Minibinder design against a Streptomyces DUF6415 protein

The target is a DUF6415 family natural product biosynthesis protein from Streptomyces, and the sequence used here may be one domain of it.

Target sequence: MTVTAERRLNAGAIRRDFLDGLNAMTDARAEELRESLTGHIQALAPEVRALMPYMEPRRRQQAEHYLTRAAETLELSAAVTPLTPMGRTHYLAVSARALLALYRFPGFPETD

The binder is a 68-residue minibinder with two helices joined by a loop.

Starting sequence: MKSSEKEFLERILELLKEVIQMYKKFLKYVKKEQKDGNGSKYTKEEIREAEEELKDAQAFYERIKRLL

In silico complex, binder last:
């Protein structure tokens, strides 16, 4: 692996994009953010998967769940569905939010 | 609201609730470490960002829930 696989993840930019996606007021804006959020999820997913061996068992199970949801979200984004552009973008935004949380905070003890 | 749209919003709320719980547990852990006099492996900036994200996630959760 070379520099092309280096981490280019900007947590602030990812957060700004999913917040913008949740607040999009037009289908056109939602579509623009859908592409950006798709890219963020595609970048986050392998990073989260790489962290999973170092996670507490319950966190790792949660990460697997979130990765499954993210894959589902990407399939919905690519397919013809009855969902509105905003609905698809909202799901992508929440999925990106979940993956970013795991990426940022993977290693703390699970407690009640 | 369409039946399928309502179901989709409920999926969003479920995932968002999980994110909220993760941040609540994280912040509880960090505050306990500070109270016990232990150093945190997370910076003040990371903790502040988590607090902000929790507030934003909770606000969005309530907004979506009102649509149902």
């Amino acid at each position: 692996m070379t520099v092309t696989a280096e981490r280019r993840l900007n947590a602030g930019a990812i957060r700004r994009d999913f917040l913008d996606g949740l607040n999009a007021m037009t289908d056109a804006r939602a579509e623009e953010l859908r592409e950006s959020l798709t890219g963020h999820i595609q970048a986050l997913a392998p990073e989260v998967r790489a962290l999973m061996p170092y996670m507490e068992p319950r966190r790792r199970q949660q990460a697997e769940h979130y990765l499954t949801r993210a894959a589902e979200t990407l399939e919905l984004s690519a397919a013809v569905t009855p969902l509105t552009p905003m609905g698809r973008t909202h799901y992508l935004a929440v999925s990106a939010r979940a993956l970013l949380a795991l990426y940022r905070f993977p290693g703390f003890p699970e407690t009640d | 609201m369409k039946s399928s749209e309502k179901e989709f919003l409920e999926r969003i709320l479920e995932l968002l609730k999980e994110v909220i719980q993760m941040y609540k547990k994280f912040l509880k852990y960090v505050k306990k470490e500070q109270k016990d006099g232990n150093g945190s492996k997370y910076t003040k900036e990371e903790i502040r960002e988590a607090e902000e994200e929790l507030k934003d996630a909770q606000a969005f959760y309530e907004r979506i829930k009102r649509l149902l």

The site is mostly helical. Target Y66, Y91, V94, A98, A101 and L102 form a largely nonpolar surface that leads to a loop carrying F105, F108 and P109. Binder helix 1 lies along it, while helix 2 faces target R15, R97 and R104.

All structures and outcomes here are computed, and none has been checked by experiment. Each variant is built on and compared with the baseline, the best design so far. Mutations always refer to the binder.

Variant 1. L9T changes a helix 1 leucine that has no stable contact with the target. The mutation is predicted to strengthen binding, and it joins the baseline. T9 makes no stable contact either. Elsewhere, binder K25 gains a salt bridge to target E110, and binder E52 loses one to target R15. Any benefit appears indirect, and the contacts do not explain it.

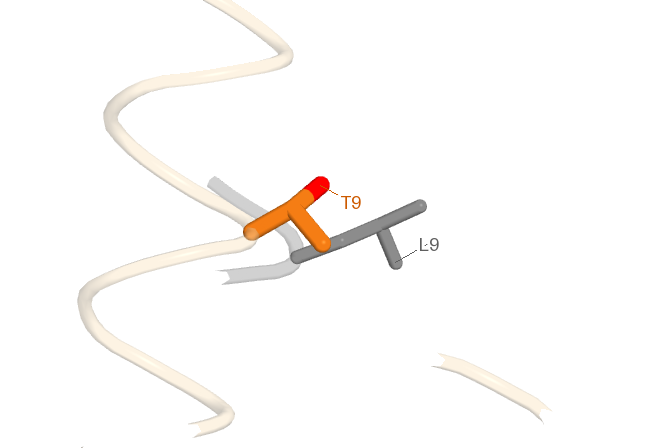
L9T has no target residue near enough to draw; in the close-ups, old side chains are gray, new ones orange and target residues blue. In every panel, a dashed line is a polar contact in that particular model; only those that persist from model to model count as bonds in the text.

Variant 2. K41M replaces a loop lysine that only grazes target G107. Predicted affinity is about the same, so the baseline stays. M41 grazes the same glycine, which suggests that the positive charge contributes little here, although binder L16 and F60 each lose some packing.

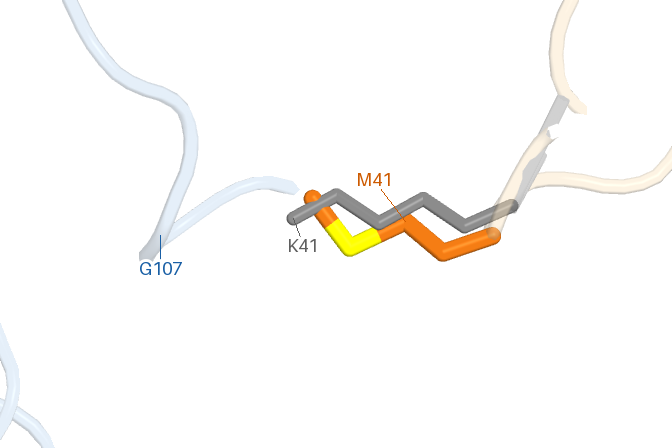
K41M is shown with target G107.

Variant 3. K41T/E49Y/A57W/R63W alters the loop and helix 2. Binder K41 and A57 lightly touch target G107 and R97, respectively, and E49 forms a salt bridge with target R104. Binder R63 hydrogen-bonds to target N23 and the backbone of L22. The set is expected to weaken binding greatly and is dropped. No reliable bound arrangement emerges, so the new contacts are unknown. Adding bulky aromatics while removing polar partners may be too disruptive, but no single mutation can be blamed.

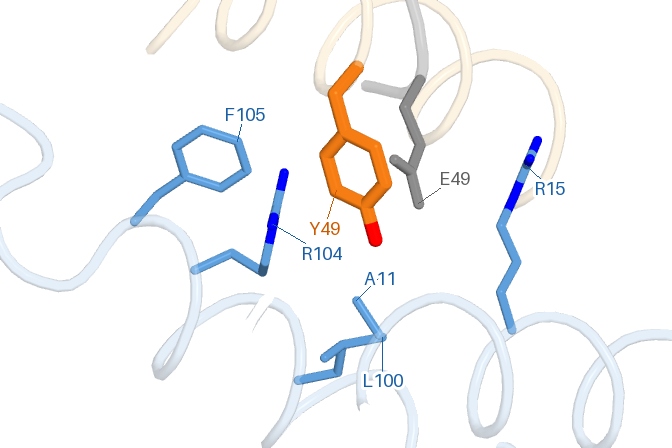
E49Y is shown with target A11, R15, L100, R104 and F105.

Variant 4. F26H changes a helix 1 phenylalanine that packs against target F105 and F108. The prediction is much worse, and F26 stays. H26 still reaches both rings, but binder K25 loses its salt bridge, and binder E53 and F60 lose some packing. Histidine is smaller and more polar, so it probably pays more to leave water and gains less from this hydrophobic patch.

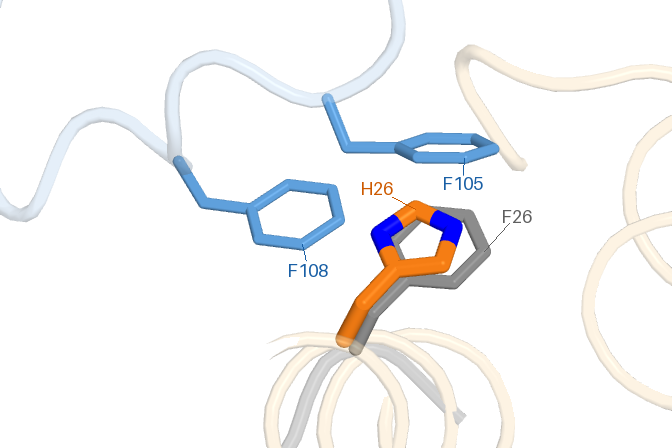
F26H is shown with target F105 and F108.

Variant 5. F8L/K25S changes both ends of helix 1. Binder F8 rests on target L76, L83 and Y91. Binder K25 touches target F108 and pairs with E110, but also sits near the like charge of R58. The predicted effect on binding is favorable, and both mutations are carried forward. L8 contacts target L83, G87 and Y91, S25 keeps the F108 contact, and binder L15 now reaches target S95. A smaller hydrophobe may let the helix settle better, or removing the repulsion may outweigh the lost salt bridge. The two effects cannot be separated.

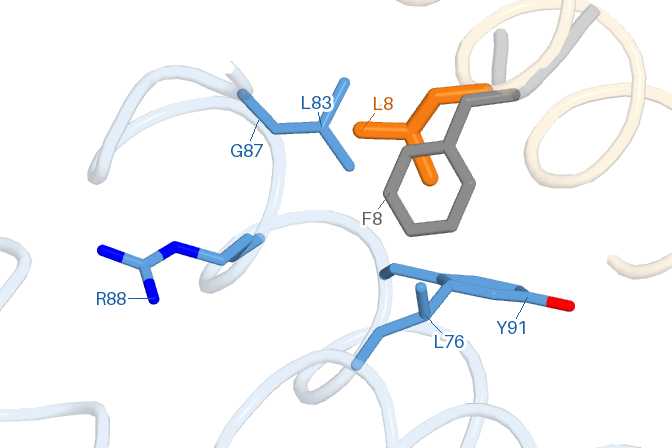
F8L is shown with target L76, L83, G87, R88 and Y91.

Variant 6. E5L/E14A/E46V/E49F swaps glutamates on both helices for nonpolar residues. Binder E5 touches target L83 and hydrogen-bonds to the T84 backbone, and E46 brushes target F105. Binder E14 and E49 pair with target R69 and R104, respectively. The combination sharply weakens modelled binding and is not kept. The binder has no dependable placement on the target. Stripping this much negative charge plausibly hurts against an arginine-rich site, though the individual costs are unknown.

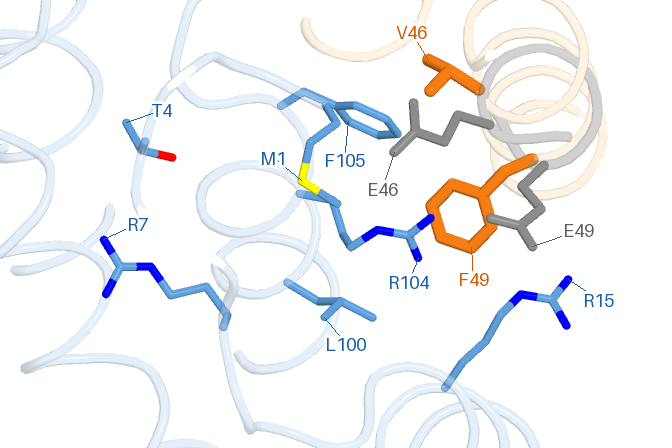
E49F and E46V are shown with target M1, T4, R7, R15, L100, R104 and F105.

Variant 7. D56E lengthens a helix 2 acid that forms a salt bridge with target R15. Computed affinity is essentially conserved, and the baseline keeps D56. E56 loses the bridge and only skims target L19 and R97. The pairing seems dispensable, perhaps because binder E53 also serves that arginine.

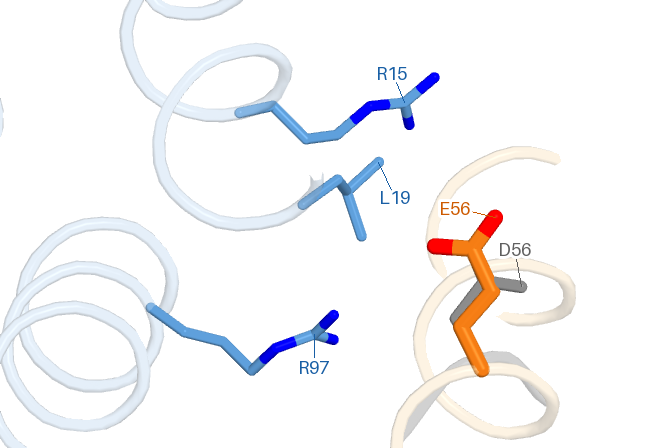
D56E is shown with target R15, L19 and R97.

Variant 8. E49L/D56N removes the helix 2 charges that pair with target R104 and R15, respectively. It is expected to leave binding much as it is, and is not adopted. L49 makes only slight contact with target R104, while N56 hydrogen-bonds to target R97. That bond may offer some compensation, and salt bridges exposed to water often contribute little individually.

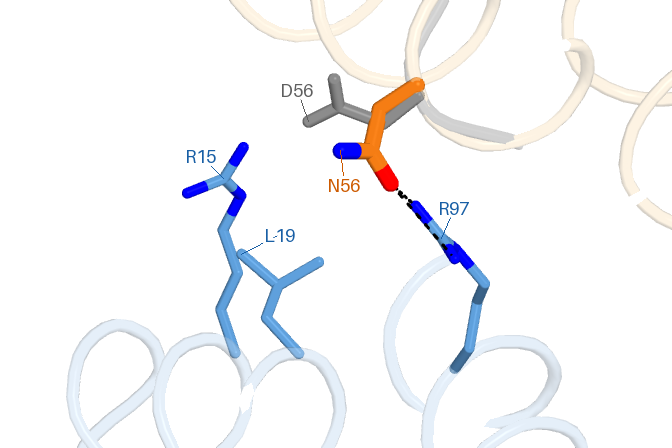
D56N is shown with target R15, L19 and R97.

Variant 9. F26A removes the binder ring that lies against target F105 and F108. The predicted result is worse, so the baseline is unchanged. A26 touches only F108, which binder Y42 now also reaches. A methyl group probably leaves the patch underfilled. Histidine's larger penalty suggests that polarity here costs even more than lost volume.

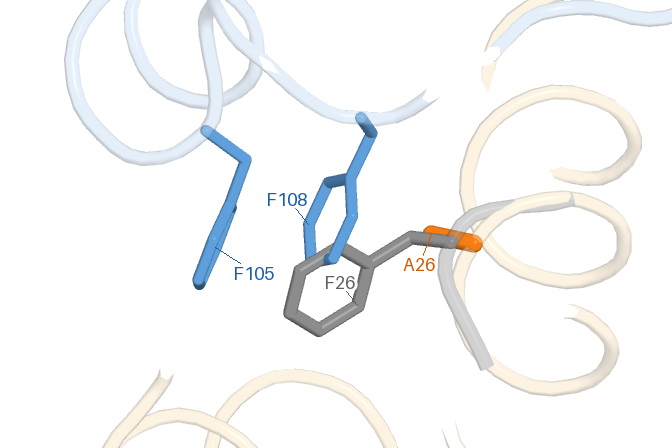
F26A is shown with target F105 and F108.

Variant 10. F26A/Y29F combines that truncation with removal of the hydroxyl from binder Y29, which packs against target F108, P109 and T111. The modelled effect is strongly unfavorable, and the pair is discarded. A26 again touches only target F108, and F29 retains only P109. Since F26A alone costs less, Y29F appears to add to the damage in this setting, perhaps because its ring is poorly held without a large neighbor.

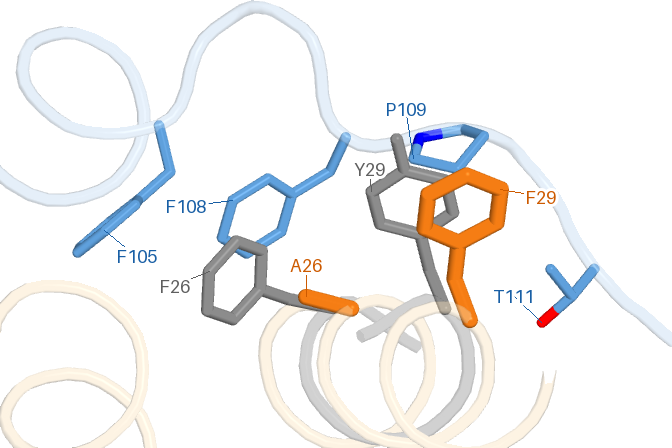
Y29F and F26A are shown with target F105, F108, P109 and T111.

Variant 11. R11F/E49S/A57V/R63K spans both helices. Binder R11 pairs with target E72 and rests on Y91, close to the like charge of R69. Binder E49 pairs with target R104, A57 grazes target R97, and R63 hydrogen-bonds to target L22 and N23. Together the mutations are predicted to weaken binding severely, and none is kept. F11 packs against target R69 and Y91, S49 hardly reaches target R15 and R104, V57 meets target F18, and K63 merely rests on target L22. Binder L15 and V19 also lose packing. The new contacts apparently fail to replace the lost polar ones, with no single cause isolated.

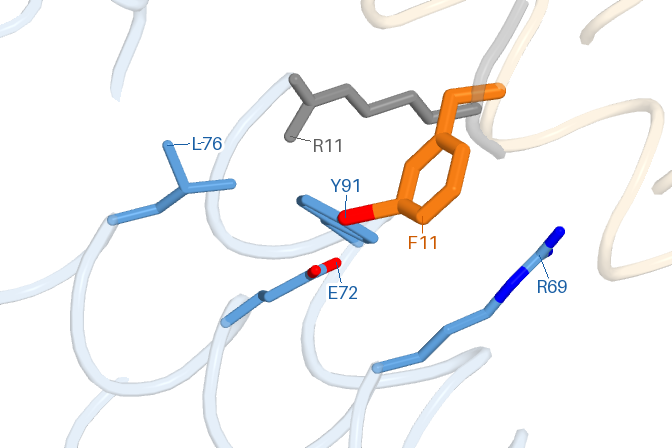
R11F is shown with target R69, E72, L76 and Y91.

Variant 12. K41N/D56Y replaces binder K41, which in this baseline hydrogen-bonds to the target G107 backbone, and D56, the partner of target R15. Predicted affinity is compromised, and the baseline stands. N41 has no lasting contact, and Y56 packs against target L19. Losing the R15 bridge is tolerated in variants 7 and 8, so likelier causes are the lost loop contact or a bulky ring among arginines.

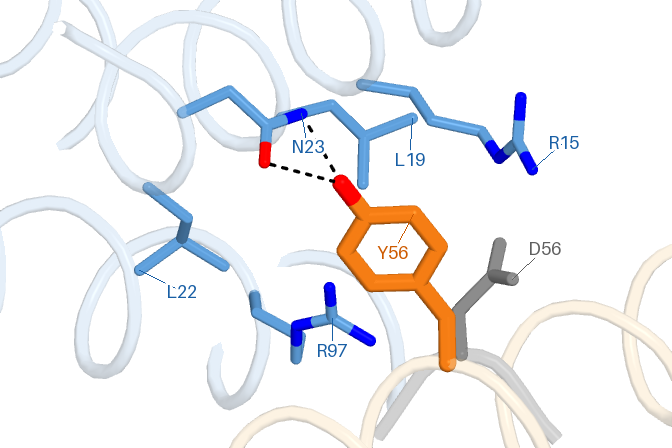
D56Y is shown with target R15, L19, L22, N23 and R97.

Variant 13. E49D shortens the binder acid paired with target R104. It is expected to leave binding about the same and is not carried forward. D49 keeps the salt bridge and also packs against the arginine, whose flexible side chain can probably adjust to either length.

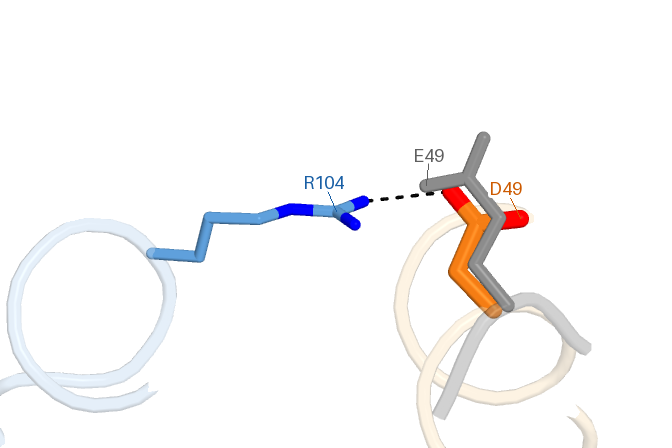
E49D is shown with target R104.

Variant 14. V19T/M22F/Y29F/D56E centers on helix 1. Binder V19 contacts target R97 and A98 and has a backbone hydrogen bond to Y66. Binder M22 packs against target Y66, A101 and L102. Binder Y29 lies on target F108, P109 and T111, and D56 pairs with target R15. The prediction is better, and this becomes the baseline.

F22 keeps target A101 and L102 and trades Y66 for R59, F105 and F108. T19 loses only the A98 contact, F29 keeps the tyrosine's partners, and E56 bridges target R15 and R97. Binder Y42 and E46 gain packing on target F108 and F105, respectively. A fuller aromatic cluster around F22 is a plausible reason, but M22F is not tested alone. With F26 present, F29 holds contacts that it loses in variant 10.

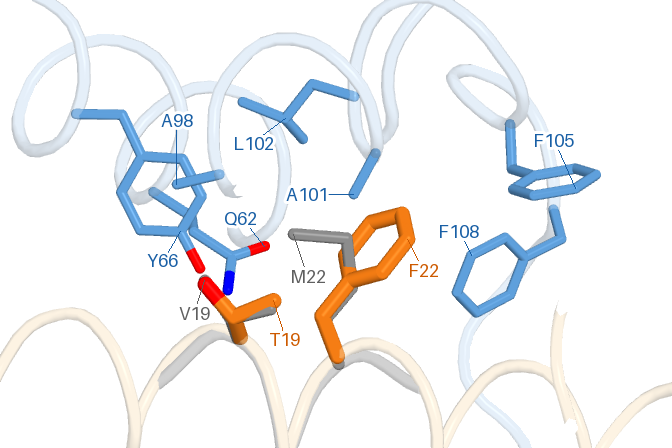
M22F and V19T are shown with target Q62, Y66, A98, A101, L102, F105 and F108.

Variant 15. L16W/E18H/F22W/A57Y introduces a larger or different ring at each position. Binder L16 touches target V94, and E18 hydrogen-bonds to target H65 and Y66. Binder F22 sits among target R59, A101, L102, F105 and F108, and A57 brushes target R97. The computed effect on binding is highly unfavorable, and the set is dropped. No convincing complex is obtained. Crowding of an already filled interface is a reasonable guess, and the loss of the glutamate may contribute.

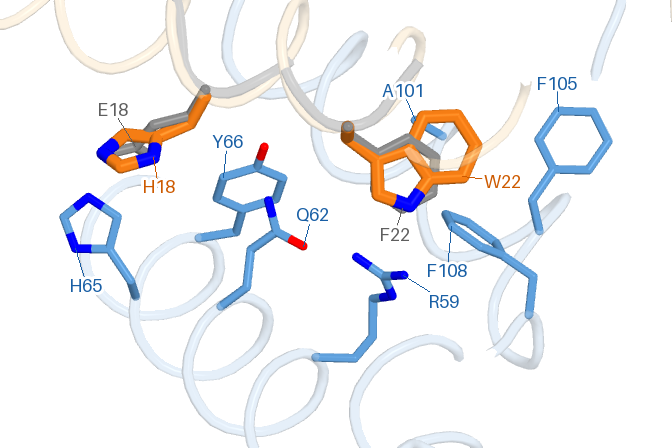
F22W and E18H, laid onto the earlier design's pose, are shown with target R59, Q62, H65, Y66, A101, F105 and F108.

Variant 16. S4A/R66K changes residues near the binder's ends. Binder S4 just reaches target L83, and R66 has no consistent contact. Modelled binding is about unchanged, and the baseline stays. A4 and K66 behave like the residues they replace, as might be expected of mild changes at the periphery. Binder E52 loses its salt bridge and F60 some packing, with no evident cost.

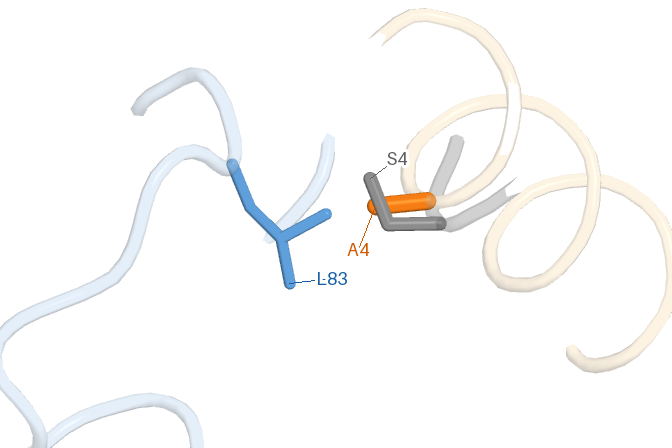
S4A is shown with target L83.

Variant 17. R11K changes the binder arginine that pairs with target E72, rests on Y91 and lies near R69. Predicted affinity is conserved, so R11 stays. K11 keeps the salt bridge and the Y91 contact and no longer sits close to target R69. Either long, positive side chain seems to serve.

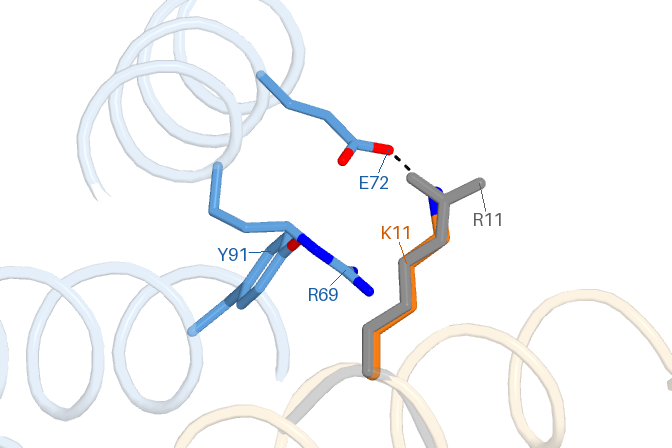
R11K is shown with target R69, E72 and Y91.

The best design overall is variant 14, which carries F8L/L9T/V19T/M22F/K25S/Y29F/D56E relative to the start. It is predicted to bind far better than the starting design, and its interface is modelled with confidence.

Final sequence: MKSSEKELTERILELLKETIQFYKSFLKFVKKEQKDGNGSKYTKEEIREAEEELKEAQAFYERIKRLL

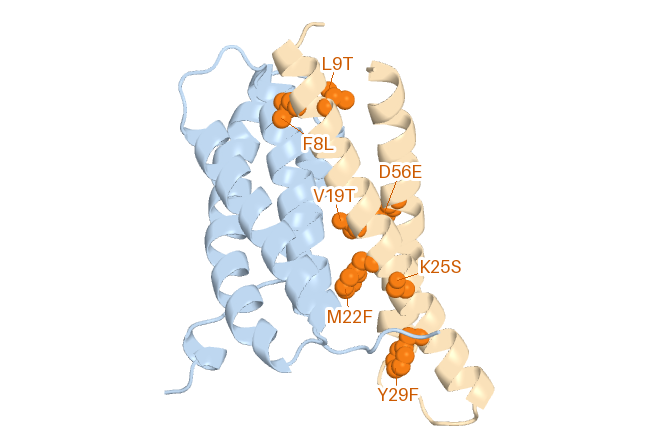
The final complex has the target in pale blue, the binder in pale orange and the side chains that differ from the start as orange spheres.

The predictions favor a hydrophobic face on binder helix 1, with L8, I12, L15 and L16 covering the target surface around Y91 and V94. Binder F22, Y23, F26 and F29 then gather around target F105 and F108. The clearest evidence is at binder position 26, where phenylalanine outperforms both a small and a polar replacement. Leucine at 8, serine at 25, threonine at 19 and phenylalanine at 22 are supported only as parts of combinations.

Around this core, the predictions favor a positive residue at binder position 11 for target E72, and acids along helix 2 for target R15, R97 and R104. The acids at binder positions 49 and 56 tolerate modest changes. Binder E18 and R63 supply hydrogen bonds that seem worth keeping, though neither is tested alone. The predictions argue against shrinking or polarizing binder F26, replacing many acids with hydrophobes at once, or adding several bulky aromatics together.